Interviewer: The target is an aminomethyltransferase folate-binding domain-containing protein from Actinomycetota.

Its sequence is: MSRAFLSPSRCDAGTLTSPLRRALEGANSAAVRDLSLEGVVEIRGDSDLVEVAEGEDLVRLSPQRGYIFTDGDPADVAERLRAGGVLAYDATGALAGMAIESEQVVRRLTDLDLDELPTSGPFAHVTAIVRRADDGWVEVYVQQEYGHYVAEAVVDALTGLDTSRGLTRGQTPDVSDPDGSPA

The starting minibinder is: SIEYMSFKEFKKMSVEELFKFLDDLVSQPPQYKEKYDAFLAQGFAPDELHLGLISFSNYLTVQYEFDKQQ

Computed backbone of the complex, before any changes:
């Protein structure tokens, strides 16, 4: 495989394309947003000892393991937590992330309780962190090796809903087809 | 062993350097090879690959650091 094909010929240091670009290409930005560059810190240790500052949101996977989402610099957050005795590292990019507008799409892919977000658990058969954004969208984060799979599952679910509704031009009250969404 | 590198440091690396880094990392405790193979099997377009490798290198390095703390 030629490495010359893989080299960015015009790329500045700040011009890098999301690893989810191709997988999300089939979805409208009004339905799905790419969140793959969200700042995140992974922590280990007793989560009760973790000091959460303003602008930080802790999501626990277990009492001893979690992620802190931040609008600030994740490296600085990790350094602060390490100085306080917490095992913490800047894990920006560790998670493939997307935001989904439709709760109907989300409910086709997970049985998680959307009234109890943030939480973690199965989403499209992969362990995910699931959060509610300020604008009400549902954010889903998975480990990077599952990013395309989950993104494609989301796009497929969106396409399935649009096909069911789009075949009936101008009508929304006709629900003659049972909702046969996959589990 | 492999010294810790931050996300900012990975952003400075070329695709070629990132491949060499990852090949070396997955030979250091070998359980990461399955994750690396799964990551690559996603079939990234060429324009996605650089940031994908940066992101995955940071992910595995963080897992490696936590595993060392056991």
């Amino acid at each position: 495989m030629s490495r010359a094909f893989l080299s960015p010929s015009r790329c500045d240091a700040g011009t890098l394309t999301s690893p989810l670009r191709r997988a999300l290409e089939g979805a409208n930005s009004a339905a799905v947003r790419d969140l793959s560059l969200e700042g995140v810190v992974e922590i280990r240790g007793d989560s009760d000892l973790v000091e959460v500052a303003e602008g930080e949101d802790l999501v626990r996977l277990s009492p001893q393991r979690g992620y802190i989402f931040t609008d600030g610099d994740p490296a600085d957050v990790a350094e602060r937590l390490r100085a306080g005795g917490v095992l913490a590292y800047d894990a920006t990019g560790a998670l493939a992330g997307m935001a989904i507008e439709s709760e109907q799409v989300v409910r086709r892919l997970t049985d998680l309780d959307l009234d109890e977000l943030p939480t973690s658990g199965p989403f499209a058969h992969v362990t995910a962190i699931v959060r509610r954004a300020d604008d009400g969208w549902v954010e889903v984060y998975v480990q990077q090796e599952y990013g395309h799979y989950v993104a494609e599952a989301v796009v497929d679910a969106l396409t399935g809903l649009d096909t069911s509704r789009g075949l009936t031009r101008g009508q929304t009250p006709d629900v003659s087809d049972p909702d046969g969404s996959p589990a | 062993s492999i010294e810790y590198m931050s996300f900012k440091e990975f952003k400075k690396m070329s695709v070629e350097e990132l491949f060499k880094f990852l090949d070396d990392l997955v030979s250091q405790p070998p359980q990461y090879k399955e994750k690396y193979d799964a990551f690559l099997a996603q079939g990234f377009a060429p324009d996605e690959l650089h940031l994908g490798l940066i992101s995955f290198s940071n992910y595995l390095t963080v897992q490696y650091e936590f595993d060392k703390q056991q």

Designer: All structures and binding effects here are computed rather than measured, so they may be mistaken.

Interviewer: If I introduce T61M into the binder, does binding go down?

Designer: No, predicted binding goes up. Neither threonine nor methionine at this helix 4 position keeps a steady contact with the target, so the contacts don't explain the gain. This mutant becomes the working design.

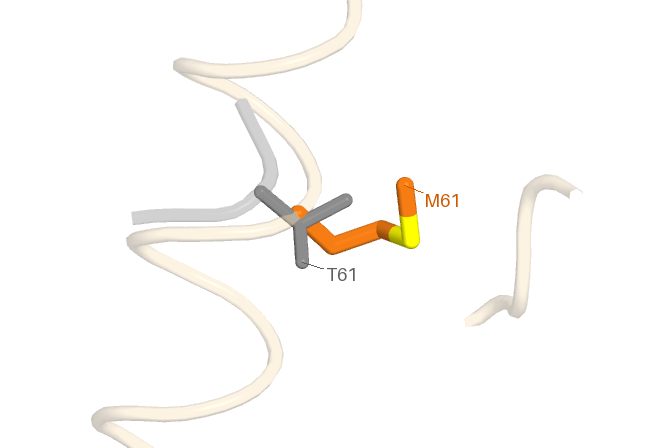
T61M, with the old side chain gray and the new one orange; target residues, blue in other close-ups, are too distant to appear. Here and below, any dashes link polar atoms that lie close in one sampled model; a bond that most other predictions lack is treated as absent in the text.

Interviewer: Does A45E together with Y59A compromise recognition of the target?

Designer: Yes, predicted recognition suffers badly, and no reliable bound arrangement emerges. In the working design, loop residue A45 only grazes target R21 and R22, while Y59 in helix 4 rests against target A94 and hydrogen-bonds to Q143. This pair can't tell us which mutation is responsible, and neither is kept.

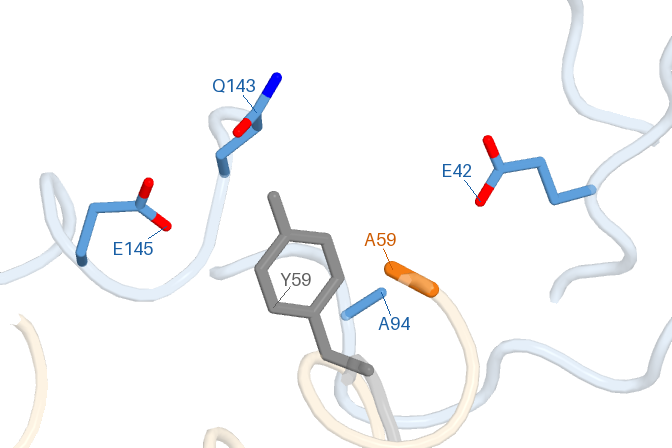
Y59A laid onto the earlier design's pose, with target E42, A94, Q143 and E145.

Interviewer: My colleague thinks the E48P mutant binds more poorly than the working design. Is that true?

Designer: Yes, the prediction agrees. E48 in helix 4 lies against target S18, P19 and R22 and hydrogen-bonds to the backbone of R21 and R22. Proline cannot make those side-chain bonds and only brushes that stretch. Binder Y59 gains contact with target E145, but contacts with Q144 and H148 are lost. E48 stays.

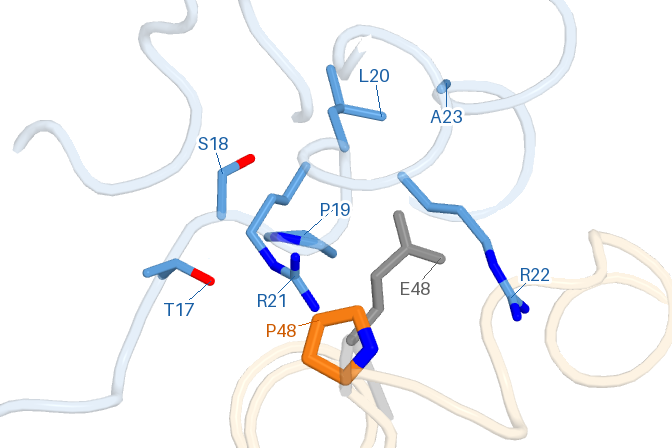
E48P beside target residues T17 through A23.

Interviewer: If I introduce N58Y and Q69S, does binding drop?

Designer: Yes, it is predicted to drop sharply. Both sit in helix 4. N58 hydrogen-bonds to the target backbone at D90 and T92; tyrosine keeps the D90 bond and leans on D90 and A91, but loses the T92 bond. Serine hardly reaches target L87, where Q69 rests. Either loss could matter, and new contacts elsewhere apparently don't compensate. Both mutations are left out.

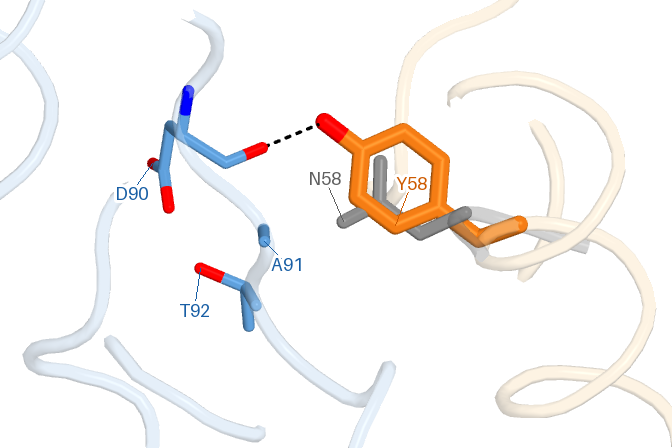
N58Y with target D90, A91 and T92.

Interviewer: Does F39Y compromise recognition?

Designer: Yes, severely in the prediction, which no longer places the binder with confidence. F39 in helix 3 sits against target Q144. Tyrosine adds only a hydroxyl, so I infer that the site lacks room or a bonding partner for it. Phenylalanine stays.

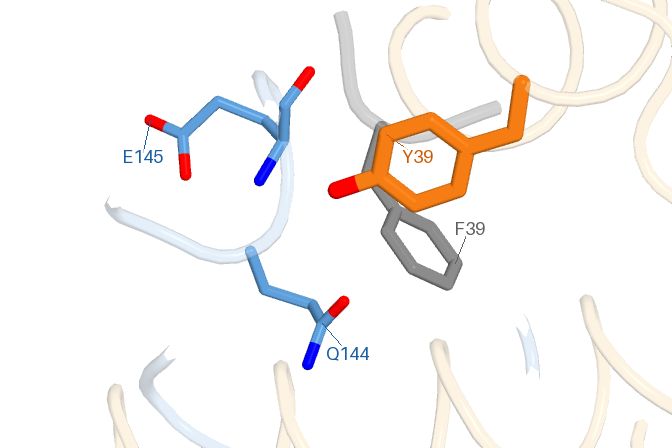
F39Y laid onto the earlier design's pose, with target Q144 and E145.

Interviewer: Is my colleague right that combining G43Y and A45Y weakens binding?

Designer: Yes, computed binding is weaker. Both loop tyrosines lie against target R22, and the backbone hydrogen bond from binder position 43 switches from target R22 to H148. Binder E48 gains a salt bridge to target R21 but loses its bond to that residue's backbone and its contact with P19. Binder Q42 also loses a bond to target H148. The added bulk may unsettle these neighbours, and neither mutation is kept.

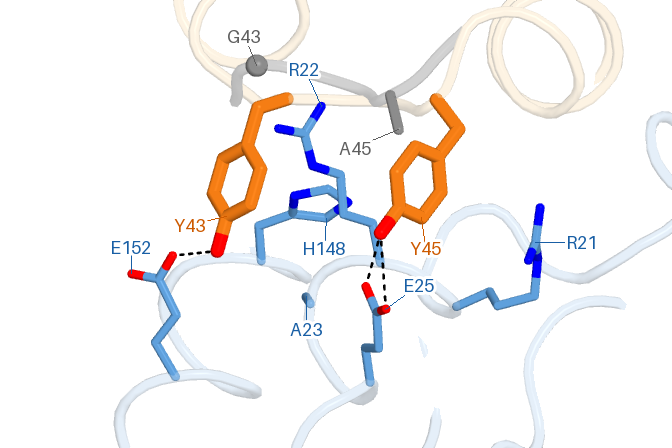
G43Y and A45Y near target R21, R22 and H148.

Interviewer: So if I introduce A38L with A45E, does binding go down?

Designer: Yes, predicted binding falls steeply, leaving no dependable model of the complex. A38 in helix 3 fits against target E145, where leucine might be crowded, while A45 skims target R21 and R22. The pair doesn't separate their effects, and the working design is unchanged.

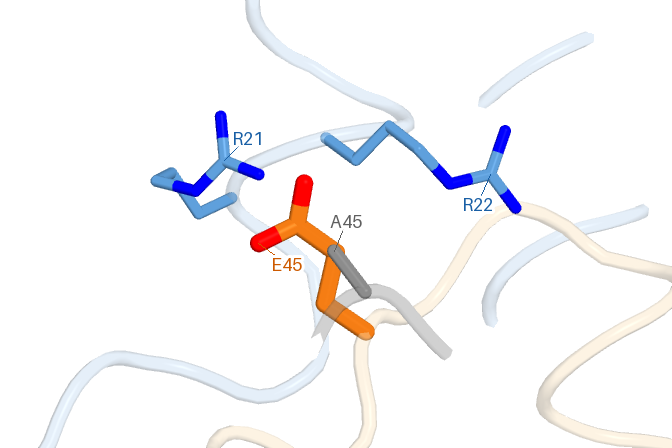
A45E laid onto the earlier design's pose, with target R21 and R22.

Interviewer: Do K11L and S55N together compromise recognition?

Designer: No, predicted recognition improves. K11 in helix 1 has no steady target contact, whereas leucine meets target A13, a suitably nonpolar partner. In helix 4, N55 keeps serine's contact with target G93 and also reaches Q144. Binder F7 now touches target G93, and binder N58 adds contact with target A91 and a bond to the G93 backbone. The fit around that loop seems closer, though neither mutation can take the credit alone. Both join the working design.

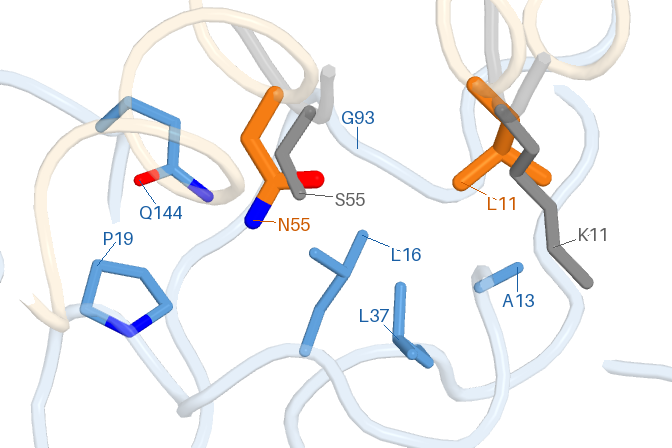
K11L and S55N with target A13, L16, P19, L37, G93 and Q144.

Interviewer: My colleague expects Y59G to bind more poorly than the working design. What is your opinion?

Designer: It is predicted to bind more strongly, and it is carried forward. Y59 rests against target A94 and Q143, while glycine scarcely meets A94. Binder Q63 loses its hydrogen bond to target E42, but binder K35 gains one to target Q143, and binder K35 and A38 settle against target E145. Helix 3 may be moving closer. Smaller isn't necessarily better, though, since the mutant containing Y59A fares badly.

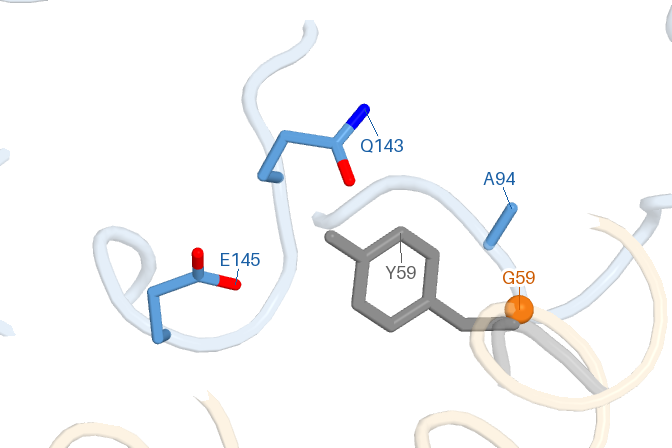
Y59G with target A94, Q143 and E145.

Interviewer: If I introduce A45E alone, does binding go down?

Designer: No, predicted binding holds steady, so A45 stays. Glutamate makes fuller contact with target R22 but forms no salt bridge. This points toward Y59A and A38L as the trouble in the earlier pairs, although the working design has changed since then.

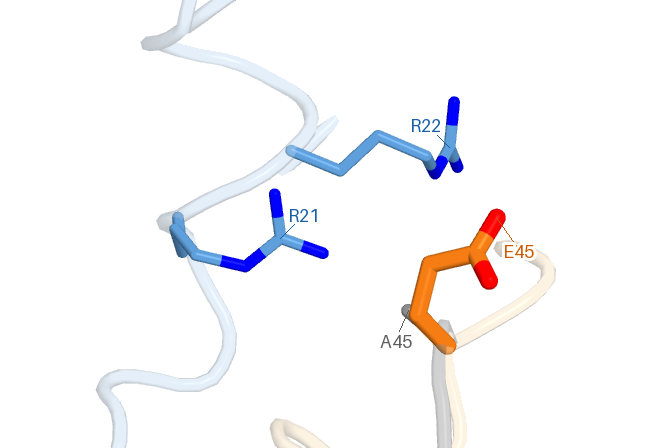
A45E beside target R21 and R22.

Interviewer: Does K12S with D47Q compromise recognition?

Designer: No, modelled recognition is essentially unaffected. Position 12 in helix 1 has no lasting target contact either way. In helix 4, glutamine keeps D47's contact with target T17 but gives up the salt bridge to R21, while binder L11 picks up target R10. That salt bridge looks dispensable here. Neither mutation is adopted.

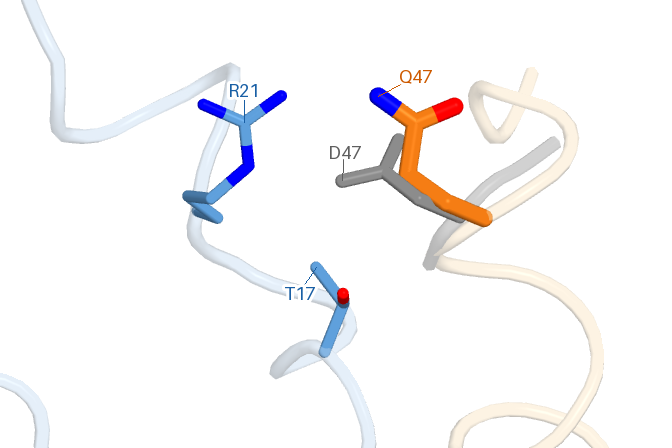
D47Q with target T17 and R21.

Interviewer: Is it true, as my colleague thinks, that the Q42F mutant binds more poorly?

Designer: Yes, that is the prediction. Q42 in helix 3 hydrogen-bonds to the target backbone at Q144, G147 and H148, and lies against E145 and H148. Phenylalanine retains only contact with H148. Its ring cannot replace the amide's hydrogen bonds, which probably explains the decline. Q42 stays.

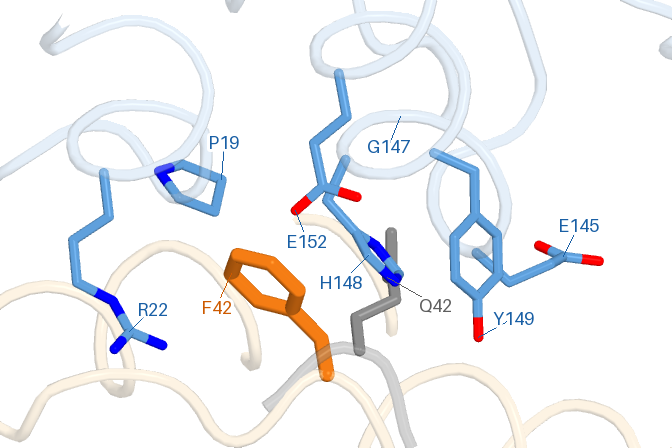
Q42F near target E145, G147, H148 and Y149.

Interviewer: If I introduce F56S, does binding drop?

Designer: Yes, the predicted drop is large, and the binder's placement becomes uncertain. F56 in helix 4 only brushes target G93, Q144 and E145, so direct contacts explain little. The ring may support the binder's own fold, and it is retained.

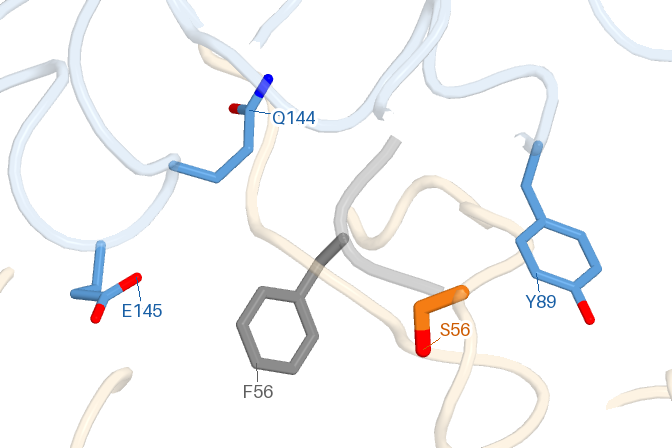
F56S laid onto the earlier design's pose, with target Y89, Q144 and E145.

Interviewer: Does L11F compromise recognition?

Designer: No, predicted recognition is about the same. Leucine touches target A13, while phenylalanine reaches L16 and L37 instead. One hydrophobic contact patch seems to serve as well as the other, and L11 stays.

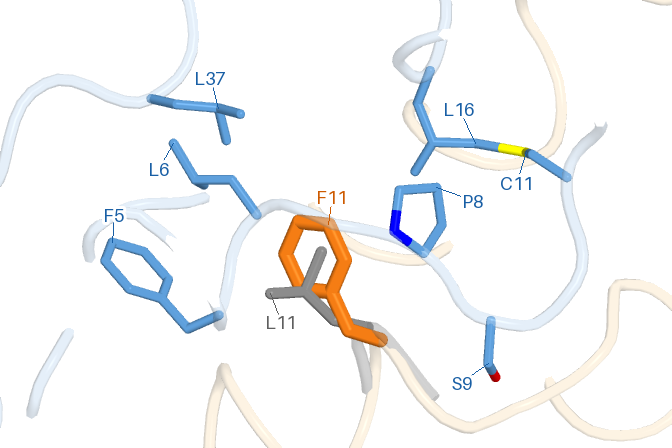
L11F near target F5, L6, L16 and L37.

Interviewer: My colleague suspects that D47T with V62R weakens binding. Do you agree?

Designer: Yes, it is computed to be far weaker. Threonine loses the salt bridge to target R21 and most of the contact with T17. Further along helix 4, arginine keeps V62's contacts with target Y89 and A91 but loses E42, despite its opposite charge. Hydrogen bonds from binder K35 and E48 also disappear. Since the mutant with D47Q tolerates losing the salt bridge, I suspect the long arginine, though it isn't isolated. Neither is kept.

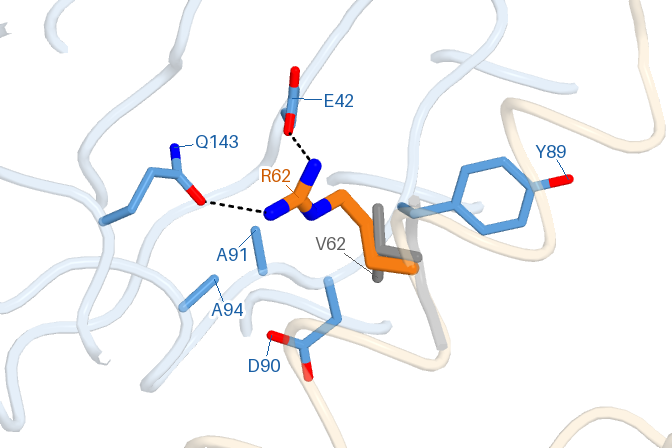
V62R near target E42, Y89 and A91.

Interviewer: So if I introduce N55S and Q69N, does binding go down?

Designer: No, it is expected to hold steady. Serine, back at position 55, touches target G93 and Q144. The shorter N69 only skims target L87 and Y89, losing Q69's hydrogen bond to Y89. Neither N55 nor that bond appears essential, but with no gain the working design stands.

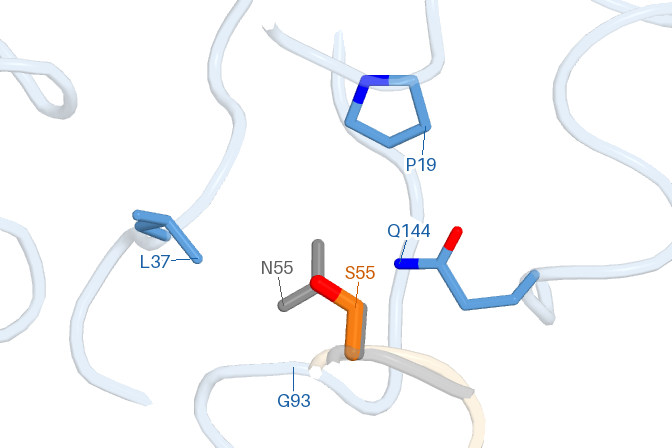
N55S with target P19, L37, G93 and Q144.

Interviewer: Does F66R compromise recognition?

Designer: Yes, predicted recognition is far poorer, with no trustworthy bound structure. F66 in helix 4 covers target strand residues E42, I43, R44, L87 and Y89. Arginine would replace that broad aromatic face with a flexible chain and put positive charge near target R44, both plausible costs. F66 stays.

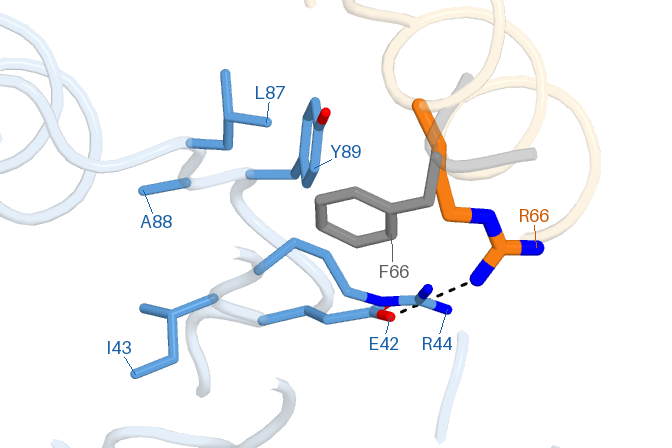
F66R laid onto the earlier design's pose, with target E42, I43, R44, L87 and Y89.

Interviewer: Which design is best overall?

Designer: The one carrying K11L, S55N, Y59G and T61M, which is predicted to bind far better than the start.

Its sequence is: SIEYMSFKEFLKMSVEELFKFLDDLVSQPPQYKEKYDAFLAQGFAPDELHLGLINFSNGLMVQYEFDKQQ

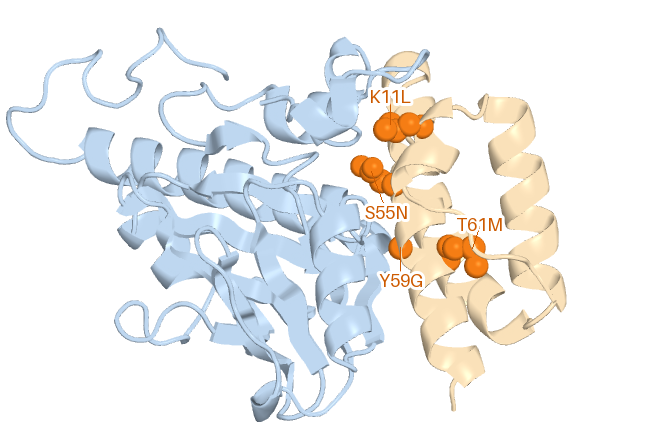
The whole final complex, with the target pale blue, the binder pale orange and side chains that differ from the start as orange spheres.

Interviewer: What does this target want from a binder?

Designer: The predictions favor polar side chains that hydrogen-bond to its backbone: binder Q42 at target Q144, G147 and H148, binder E48 at target R21 and R22, and probably binder N58 along the target loop from D90 to G93. They also favor nonpolar packing, with binder F39 against target Q144 and E145, and binder F66 and probably V62 on the strands around target Y89. On the binder, F56 and M61 are preferred despite little or no target contact, glycine beats tyrosine at 59, and leucine or phenylalanine suits 11. Positions 12, 45, 47, 55 and 69 tolerate some changes.

The predictions argue against proline at binder position 48, phenylalanine at 42, even an added hydroxyl at 39, and trading the rings at 56 and 66 for polar side chains. Less certainly, because the evidence comes from paired mutations, they disfavor alanine at 59 and extra bulk at 38, 43, 58 and 62.